# Shaping a minibinder for a bacterial DUF1801 protein

This site on a bacterial DUF1801 domain-containing protein mixes aromatic rings with small polar residues and positive charges, mostly on strands and loops. A helical binder must cover the rings while accommodating their polar neighbours.

Target sequence: MRSEKSRAPEVDAYIAAFPPEVRARLSVVRDLIRSLVPEATEVISYGIPTFDLHGHLVHFAGYARHIGFYPTSSGIEHFRDRLTGYKSARGSVQFSHDEPLPVDLIREIVLFRKTENQDKSSQKQSHSAPQR

Starting 93-residue minibinder: MLTEKQIEKIAKVLKRVLSKLLKKAGKEKNLKKVDEFVEFMKAVMPFLPEDDVEEIVINFAIHFLKELKFSKEDREKTKKELKKELKEILKEN

Predicted starting complex, target first:
Amino acid sequence: MRSEKSRAPEVDAYIAAFPPEVRARLSVVRDLIRSLVPEATEVISYGIPTFDLHGHLVHFAGYARHIGFYPTSSGIEHFRDRLTGYKSARGSVQFSHDEPLPVDLIREIVLFRKTENQDKSSQKQSHSAPQR
Amino acid sequence: MLTEKQIEKIAKVLKRVLSKLLKKAGKEKNLKKVDEFVEFMKAVMPFLPEDDVEEIVINFAIHFLKELKFSKEDREKTKKELKKELKEILKEN
Repeated sequence: MRSEKSRAPEVDAYIAAFPPEVRARLSVVRDLIRSLVPEATEVISYGIPTFDLHGHLVHFAGYARHIGFYPTSSGIEHFRDRLTGYKSARGSVQFSHDEPLPVDLIREIVLFRKTENQDKSSQKQSHSAPQR
Repeated sequence: MLTEKQIEKIAKVLKRVLSKLLKKAGKEKNLKKVDEFVEFMKAVMPFLPEDDVEEIVINFAIHFLKELKFSKEDREKTKKELKKELKEILKEN
């Protein structure tokens, strides 16, 4: 399977360690991010699934009662009004296993983070040009 | 649940202990990664069950050190130091 070269076997193993219903939900999050940001590198960082695109893009983790989603503080703050129905803190949000995953919201957050990391990468590449 | 004051104290302990270890190991070029890890921990800590905070925080820190290729000996020494520091913070409310 050649298109699997961007899939990290360690993330496969991480997800496989959960009960089937949690595995399904973790796989939805993983596959959504892979489809939105196919150029991101998938790794395990800090012991949890992580996508990297010019730095950490997002982390996510499975827990007994929820998925923890960690798109950084900017990813949370930018979508603050859409997150009022979820348990959230600076840099994190929880998606209860008892509720449908908010796929559209996750998509928007991931795309925002993708653009944010791409913009920062472009600024670094042009940083030496302006001498003011 | 942890208070914001406790979270800030734990974050400072993590930064100090991990940075000291990296400097001792000649890994000063990775000090920026300690800052990134501490910011991640600040995102995690508000939701941790109070009874499990010590174990979970230390587990994340040990994974961070393993990712940076620290030996089992260094990781165990750090685990003991973090346990001591965190117990003092968790006694306060």

All structures and outcomes here are computed, not measured. Each trial mutates the best design so far, called the reference, and is compared with it.

## Trial 1: F47L

Is the F47L variant a poorer binder than the reference?

Result: No, it is predicted to bind better, and becomes the reference. Binder loop residue Phe47 lies against target Lys87, Ser88, Ala89, Ser92 and Gln94. Leucine keeps these neighbours, reaches Val93 and adds a backbone hydrogen bond to Gln94. Binder Pro49 and Ile56 also meet target Tyr63, and Pro49 meets target His66, although binder Glu67 loses its hydrogen bond to target Ser45. The smaller side chain may let the loop settle closer.

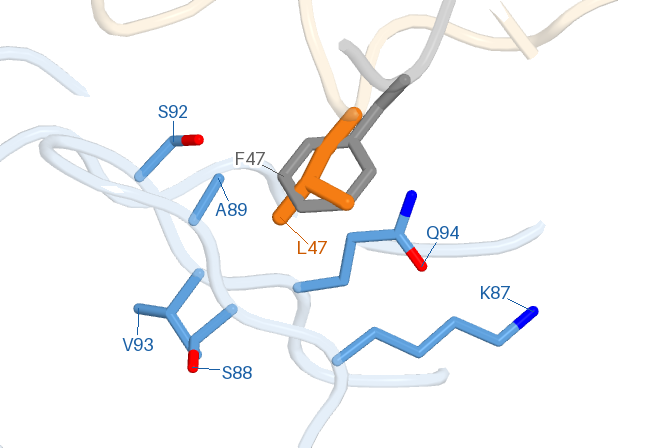
F47L beside target Lys87, Ser92, Val93 and Gln94, with the old side chain gray, the new one orange and the target blue. Each close-up shows one of several predicted models, with close polar atoms joined by dashes; only those that persist from model to model count as bonds in the text.

## Trial 2: E67P

Does E67P compromise recognition of the target?

Result: No, predicted recognition is unaffected, and the reference stays. Glu67, in binder helix 3, touches target Ser45 and hydrogen-bonds to the backbone of target Tyr46. Proline makes no lasting contact, suggesting these interactions are dispensable.

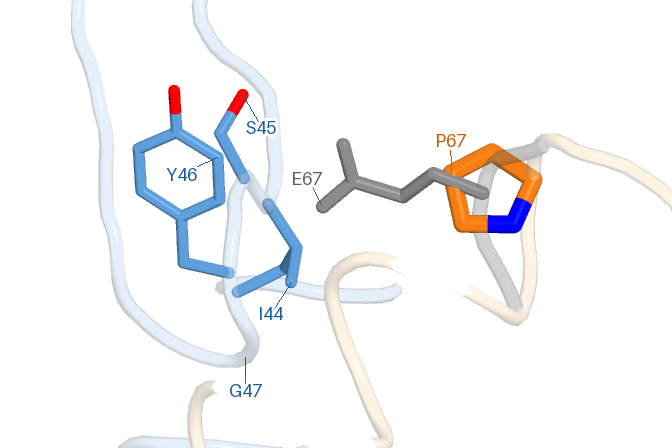
E67P near target Ser45 and Tyr46.

## Trial 3: L47R, L48I, F60I

Should we worry that L47R, L48I and F60I might wreck binding?

Result: Yes, binding is predicted to worsen greatly. Before mutation, binder Leu48 touches target Tyr63, and Phe60 in helix 3 covers target Tyr46 and Ile48. The variant has no reliable bound arrangement. Arginine near target Lys87 could be repelled, but the mutations cannot be judged separately.

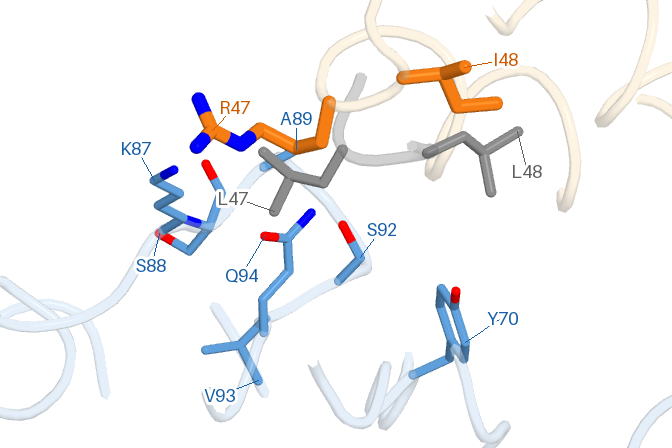
L47R and L48I with target Tyr70, Lys87 and Gln94.

## Trial 4: E28L

What is the binding outcome of E28L?

Result: No meaningful shift is predicted, and Glu28 stays. Neither glutamate nor leucine at this helix 2 position steadily touches the target.

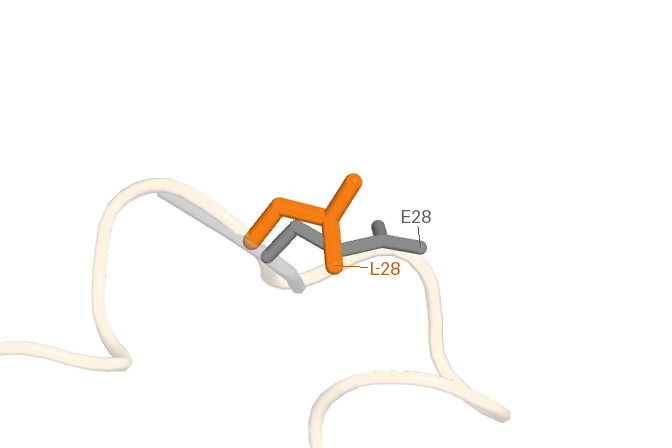
E28L, with no target residue near enough to draw.

## Trial 5: A43S, L47F, H63D

Where does the variant with A43S, L47F and H63D stand relative to the reference?

Result: Far behind in predicted binding. Binder Ser43 keeps alanine's contacts with target Gly91 and Ser92. Phe47 loses target Ser92, Val93 and the Gln94 hydrogen bond. In helix 3, Asp63 keeps target Tyr46 but loses Gly47. The weaker loop fit probably contributes, though the other mutations may too.

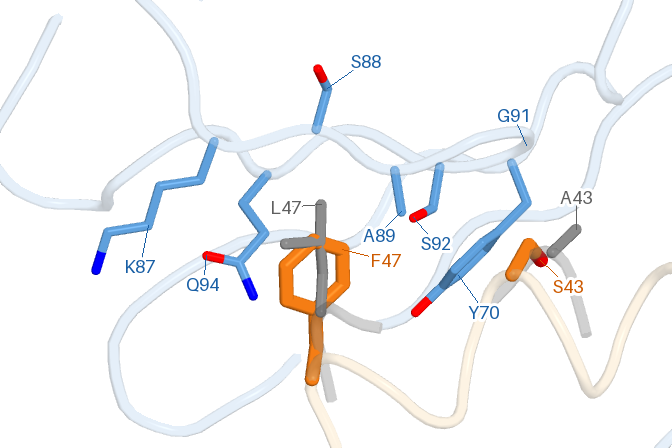
L47F and A43S beside target Gly91, Ser92 and Gln94.

## Trial 6: F64L

Is the F64L variant a poorer binder than the reference?

Result: No, it is modelled as equivalent, and Phe64 stays. Both side chains rest against target Tyr46 from helix 3, so nonpolar bulk seems sufficient without a ring.

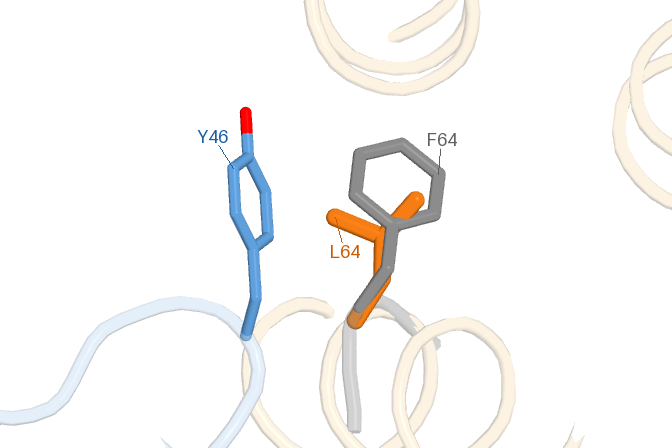
F64L against target Tyr46.

## Trial 7: F37Y, V44I, L47V

Do F37Y, V44I and L47V compromise recognition?

Result: Yes, predicted recognition suffers severely. In binder helix 2, Tyr37 still meets target Tyr46 and Ile44 still meets target Tyr70, but neighbouring Phe40 loses Tyr70. Val47 gains a backbone hydrogen bond to target His66 while losing Lys87, Ala89 and Val93. Valine may be too short, though no mutation is isolated.

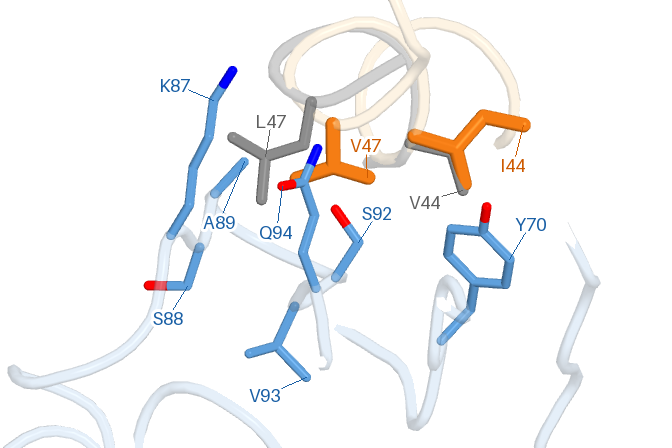
L47V and V44I with target Tyr70, Ser88 and Gln94.

## Trial 8: L47W

Should we worry that L47W might wreck binding?

Result: Yes, binding is expected to worsen greatly. Tryptophan adds a hydrogen bond to target Ser92 but loses Val93 and the backbone bond to Gln94. Binder Pro49 also leaves target Tyr63 and His66. As with phenylalanine, a bulky ring seems to keep the loop from seating well.

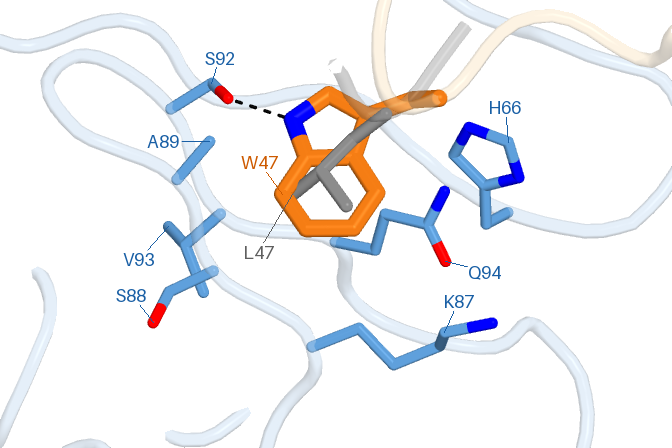
L47W among target His66, Ser92, Val93 and Gln94.

## Trial 9: E67Q

What is the binding outcome of E67Q?

Result: No meaningful shift is predicted, and Glu67 stays. Glutamine preserves the contact with target Ser45 and the hydrogen bond to the Tyr46 backbone. As proline also suggests, the negative charge appears unnecessary.

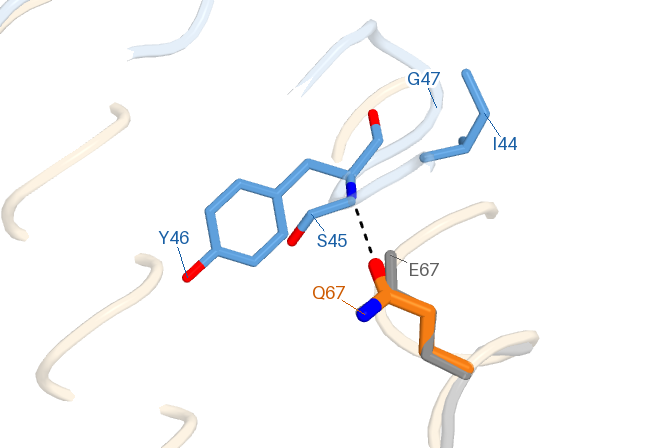
E67Q beside target Ser45 and Tyr46.

## Trial 10: P46H

Where does the P46H variant stand relative to the reference?

Result: Behind it in predicted binding. Histidine touches target Ala89 as proline does, but binder Pro49 and Ile56 lose target Tyr63, and Pro49 loses His66. Proline's rigid backbone may position the rest of this binder loop.

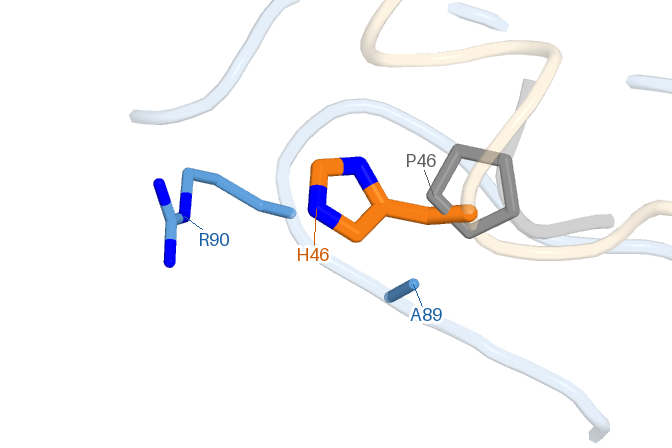
P46H near target Ala89 and Arg90.

## Trial 11: L47F, H63N, R75Q

Is the variant with L47F, H63N and R75Q a poorer binder?

Result: Yes, it is predicted to be poorer. Binder Asn63 retains target Tyr46 and Gly47, and position 75 in helix 4 makes no steady contact either way. Phe47 gives up target Val93 and the Gln94 hydrogen bond. Since it reverses trial 1, it is the likeliest cause.

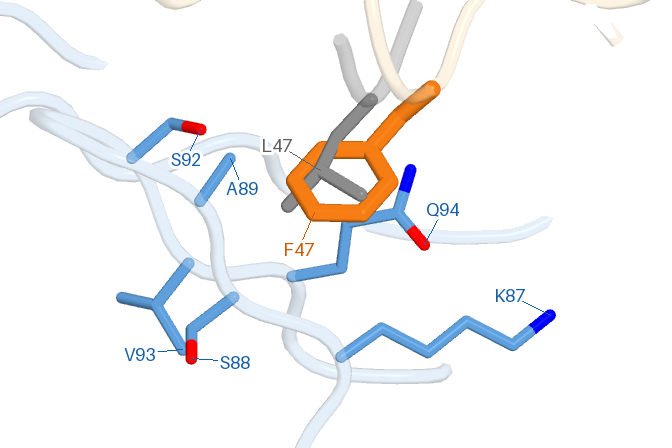
L47F beside target Ser92, Val93 and Gln94.

## Trial 12: A25V, K42Y, A43G

Do A25V, K42Y and A43G compromise recognition?

Result: No, predicted recognition improves, and this becomes the reference. Position 25 in binder helix 1 makes no steady contact before or after. In helix 2, Lys42 holds a positive charge near target Arg90, whereas neutral Tyr42 only grazes it. Gly43 replaces alanine's packing against target Gly91 with a hydrogen bond between backbones and keeps the bond to Ser92. Binder Glu67 regains its bond to target Ser45, while Leu47 loses target Val93. Reduced repulsion and a closer backbone approach are both plausible, but neither is tested alone.

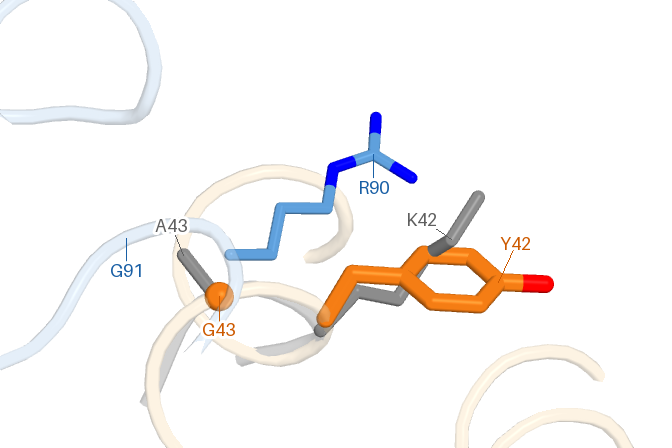
A43G and K42Y facing target Arg90 and Gly91.

## Trial 13: H63N

Should we worry that H63N might wreck binding?

Result: No, it is predicted to leave binding alone, and binder His63 stays. Asparagine touches target Tyr46 and Gly47 just as histidine does. This supports the reading that Phe47 is behind the decline in trial 11.

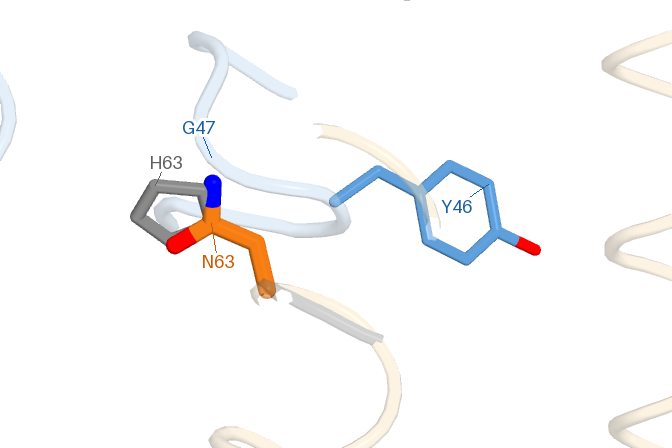
H63N beside target Tyr46 and Gly47.

## Trial 14: F40P

What is the binding outcome of F40P?

Result: A large predicted reduction, with no dependable bound structure. Phe40, in binder helix 2, nestles among target Tyr46, Ile48, His59 and Tyr70. Proline removes the ring and may distort the helix, and either could explain the loss.

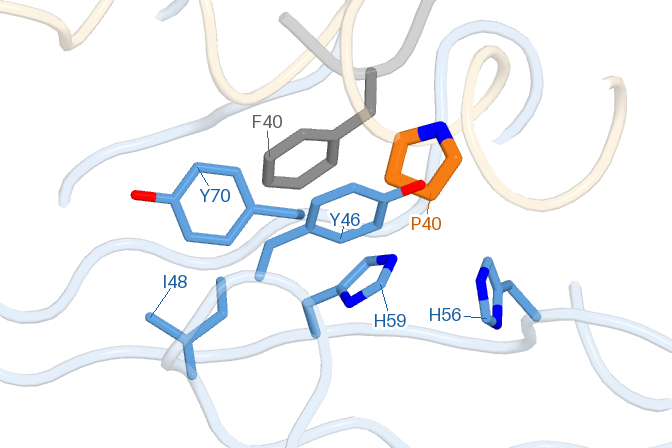
F40P facing target Tyr46, Ile48, His59 and Tyr70.

## Trial 15: F40Y, Y42S, P46F

Where does the variant with F40Y, Y42S and P46F stand relative to the reference?

Result: Far behind in predicted binding, without a trustworthy placement on the target. The mutations add a hydroxyl at binder position 40, shrink the residue near target Arg90 and remove the loop proline beside target Ala89. Trial 10 makes the proline's loss suspect, but the effects cannot be separated.

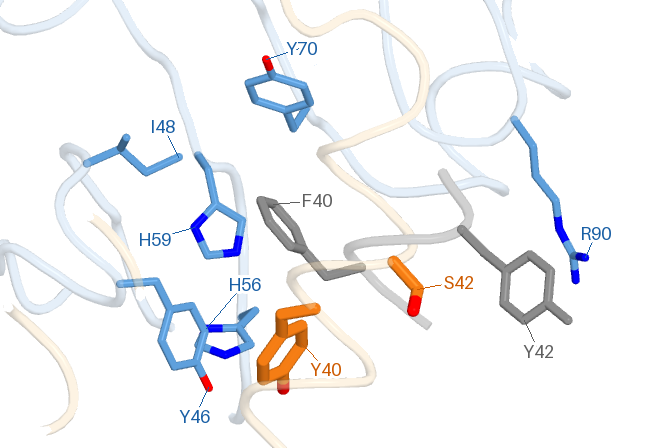
F40Y and Y42S with target Tyr46, His59, Tyr70 and Arg90.

## Trial 16: E39D

Is the E39D variant a poorer binder than the reference?

Result: No, it is predicted to be equivalent, and Glu39 stays. Either acid in binder helix 2 forms a salt bridge with target Arg90, whose flexible side chain probably accommodates the shorter reach.

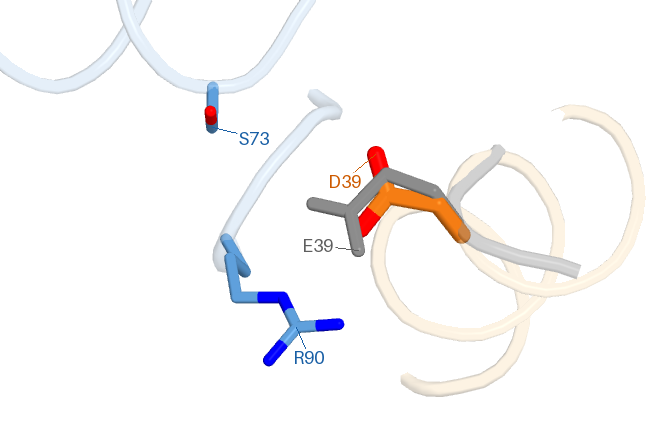
E39D near target Ser73 and Arg90.

## Trial 17: F37I, V44S, F64E

Do F37I, V44S and F64E compromise recognition?

Result: Yes, predicted recognition falls sharply. Binder Ile37 and Glu64 still touch target Tyr46, with Glu64 adding a hydrogen bond to its backbone, and Ser44 still meets target Tyr70. However, binder Phe40 loses target Ile48, and Glu67 loses target Ser45. Polar side chains probably cover these tyrosines poorly, though no single mutation can be blamed.

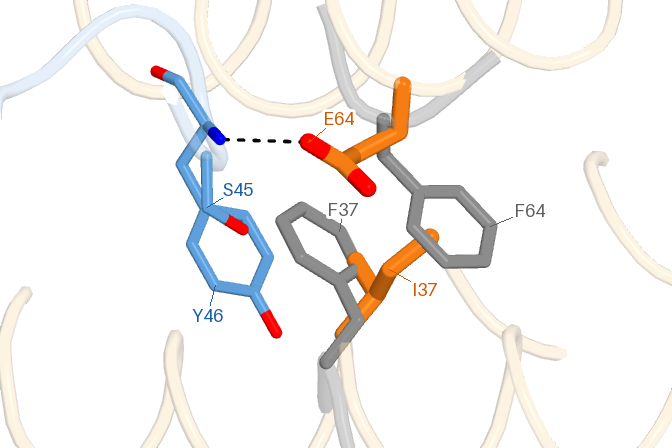
F64E and F37I around target Ser45 and Tyr46.

## What this target wants

The best design comes from trial 12 and carries A25V, K42Y, A43G and F47L. It is predicted to bind far better than the start, with a confidently modelled interface.

Final sequence: MLTEKQIEKIAKVLKRVLSKLLKKVGKEKNLKKVDEFVEFMYGVMPLLPEDDVEEIVINFAIHFLKELKFSKEDREKTKKELKKELKEILKEN

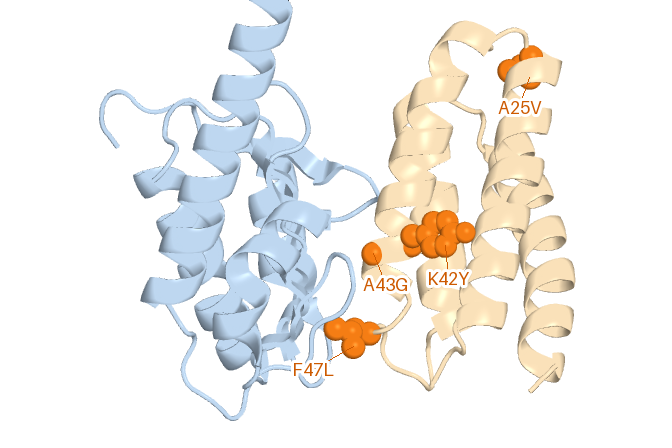
The final complex, with the target pale blue, the binder pale orange and side chains that differ from the start as orange spheres.

The predictions favor nonpolar cover for target Tyr46, Ile48 and Tyr70, centred on binder Phe40 and supported by Phe37, Val44, Phe60 and phenylalanine or leucine at 64. In the binder loop they favor Pro46 and the medium-sized Leu47, which hydrogen-bonds through its backbone to target Gln94, while Pro49 rests on target Tyr63 and His66.

Near target Arg90 and Gly91, the favored combination is an acid at binder position 39, neutral tyrosine at 42 and glycine at 43, the last two supported only jointly. Binder position 63 accepts asparagine, and 28 and 67 tolerate the changes tried.

The predictions argue against aromatic rings at binder position 47, proline at 40 and replacing Pro46. Less certainly, they also disfavor polar residues at 44 and 64 and a positive charge facing target Arg90.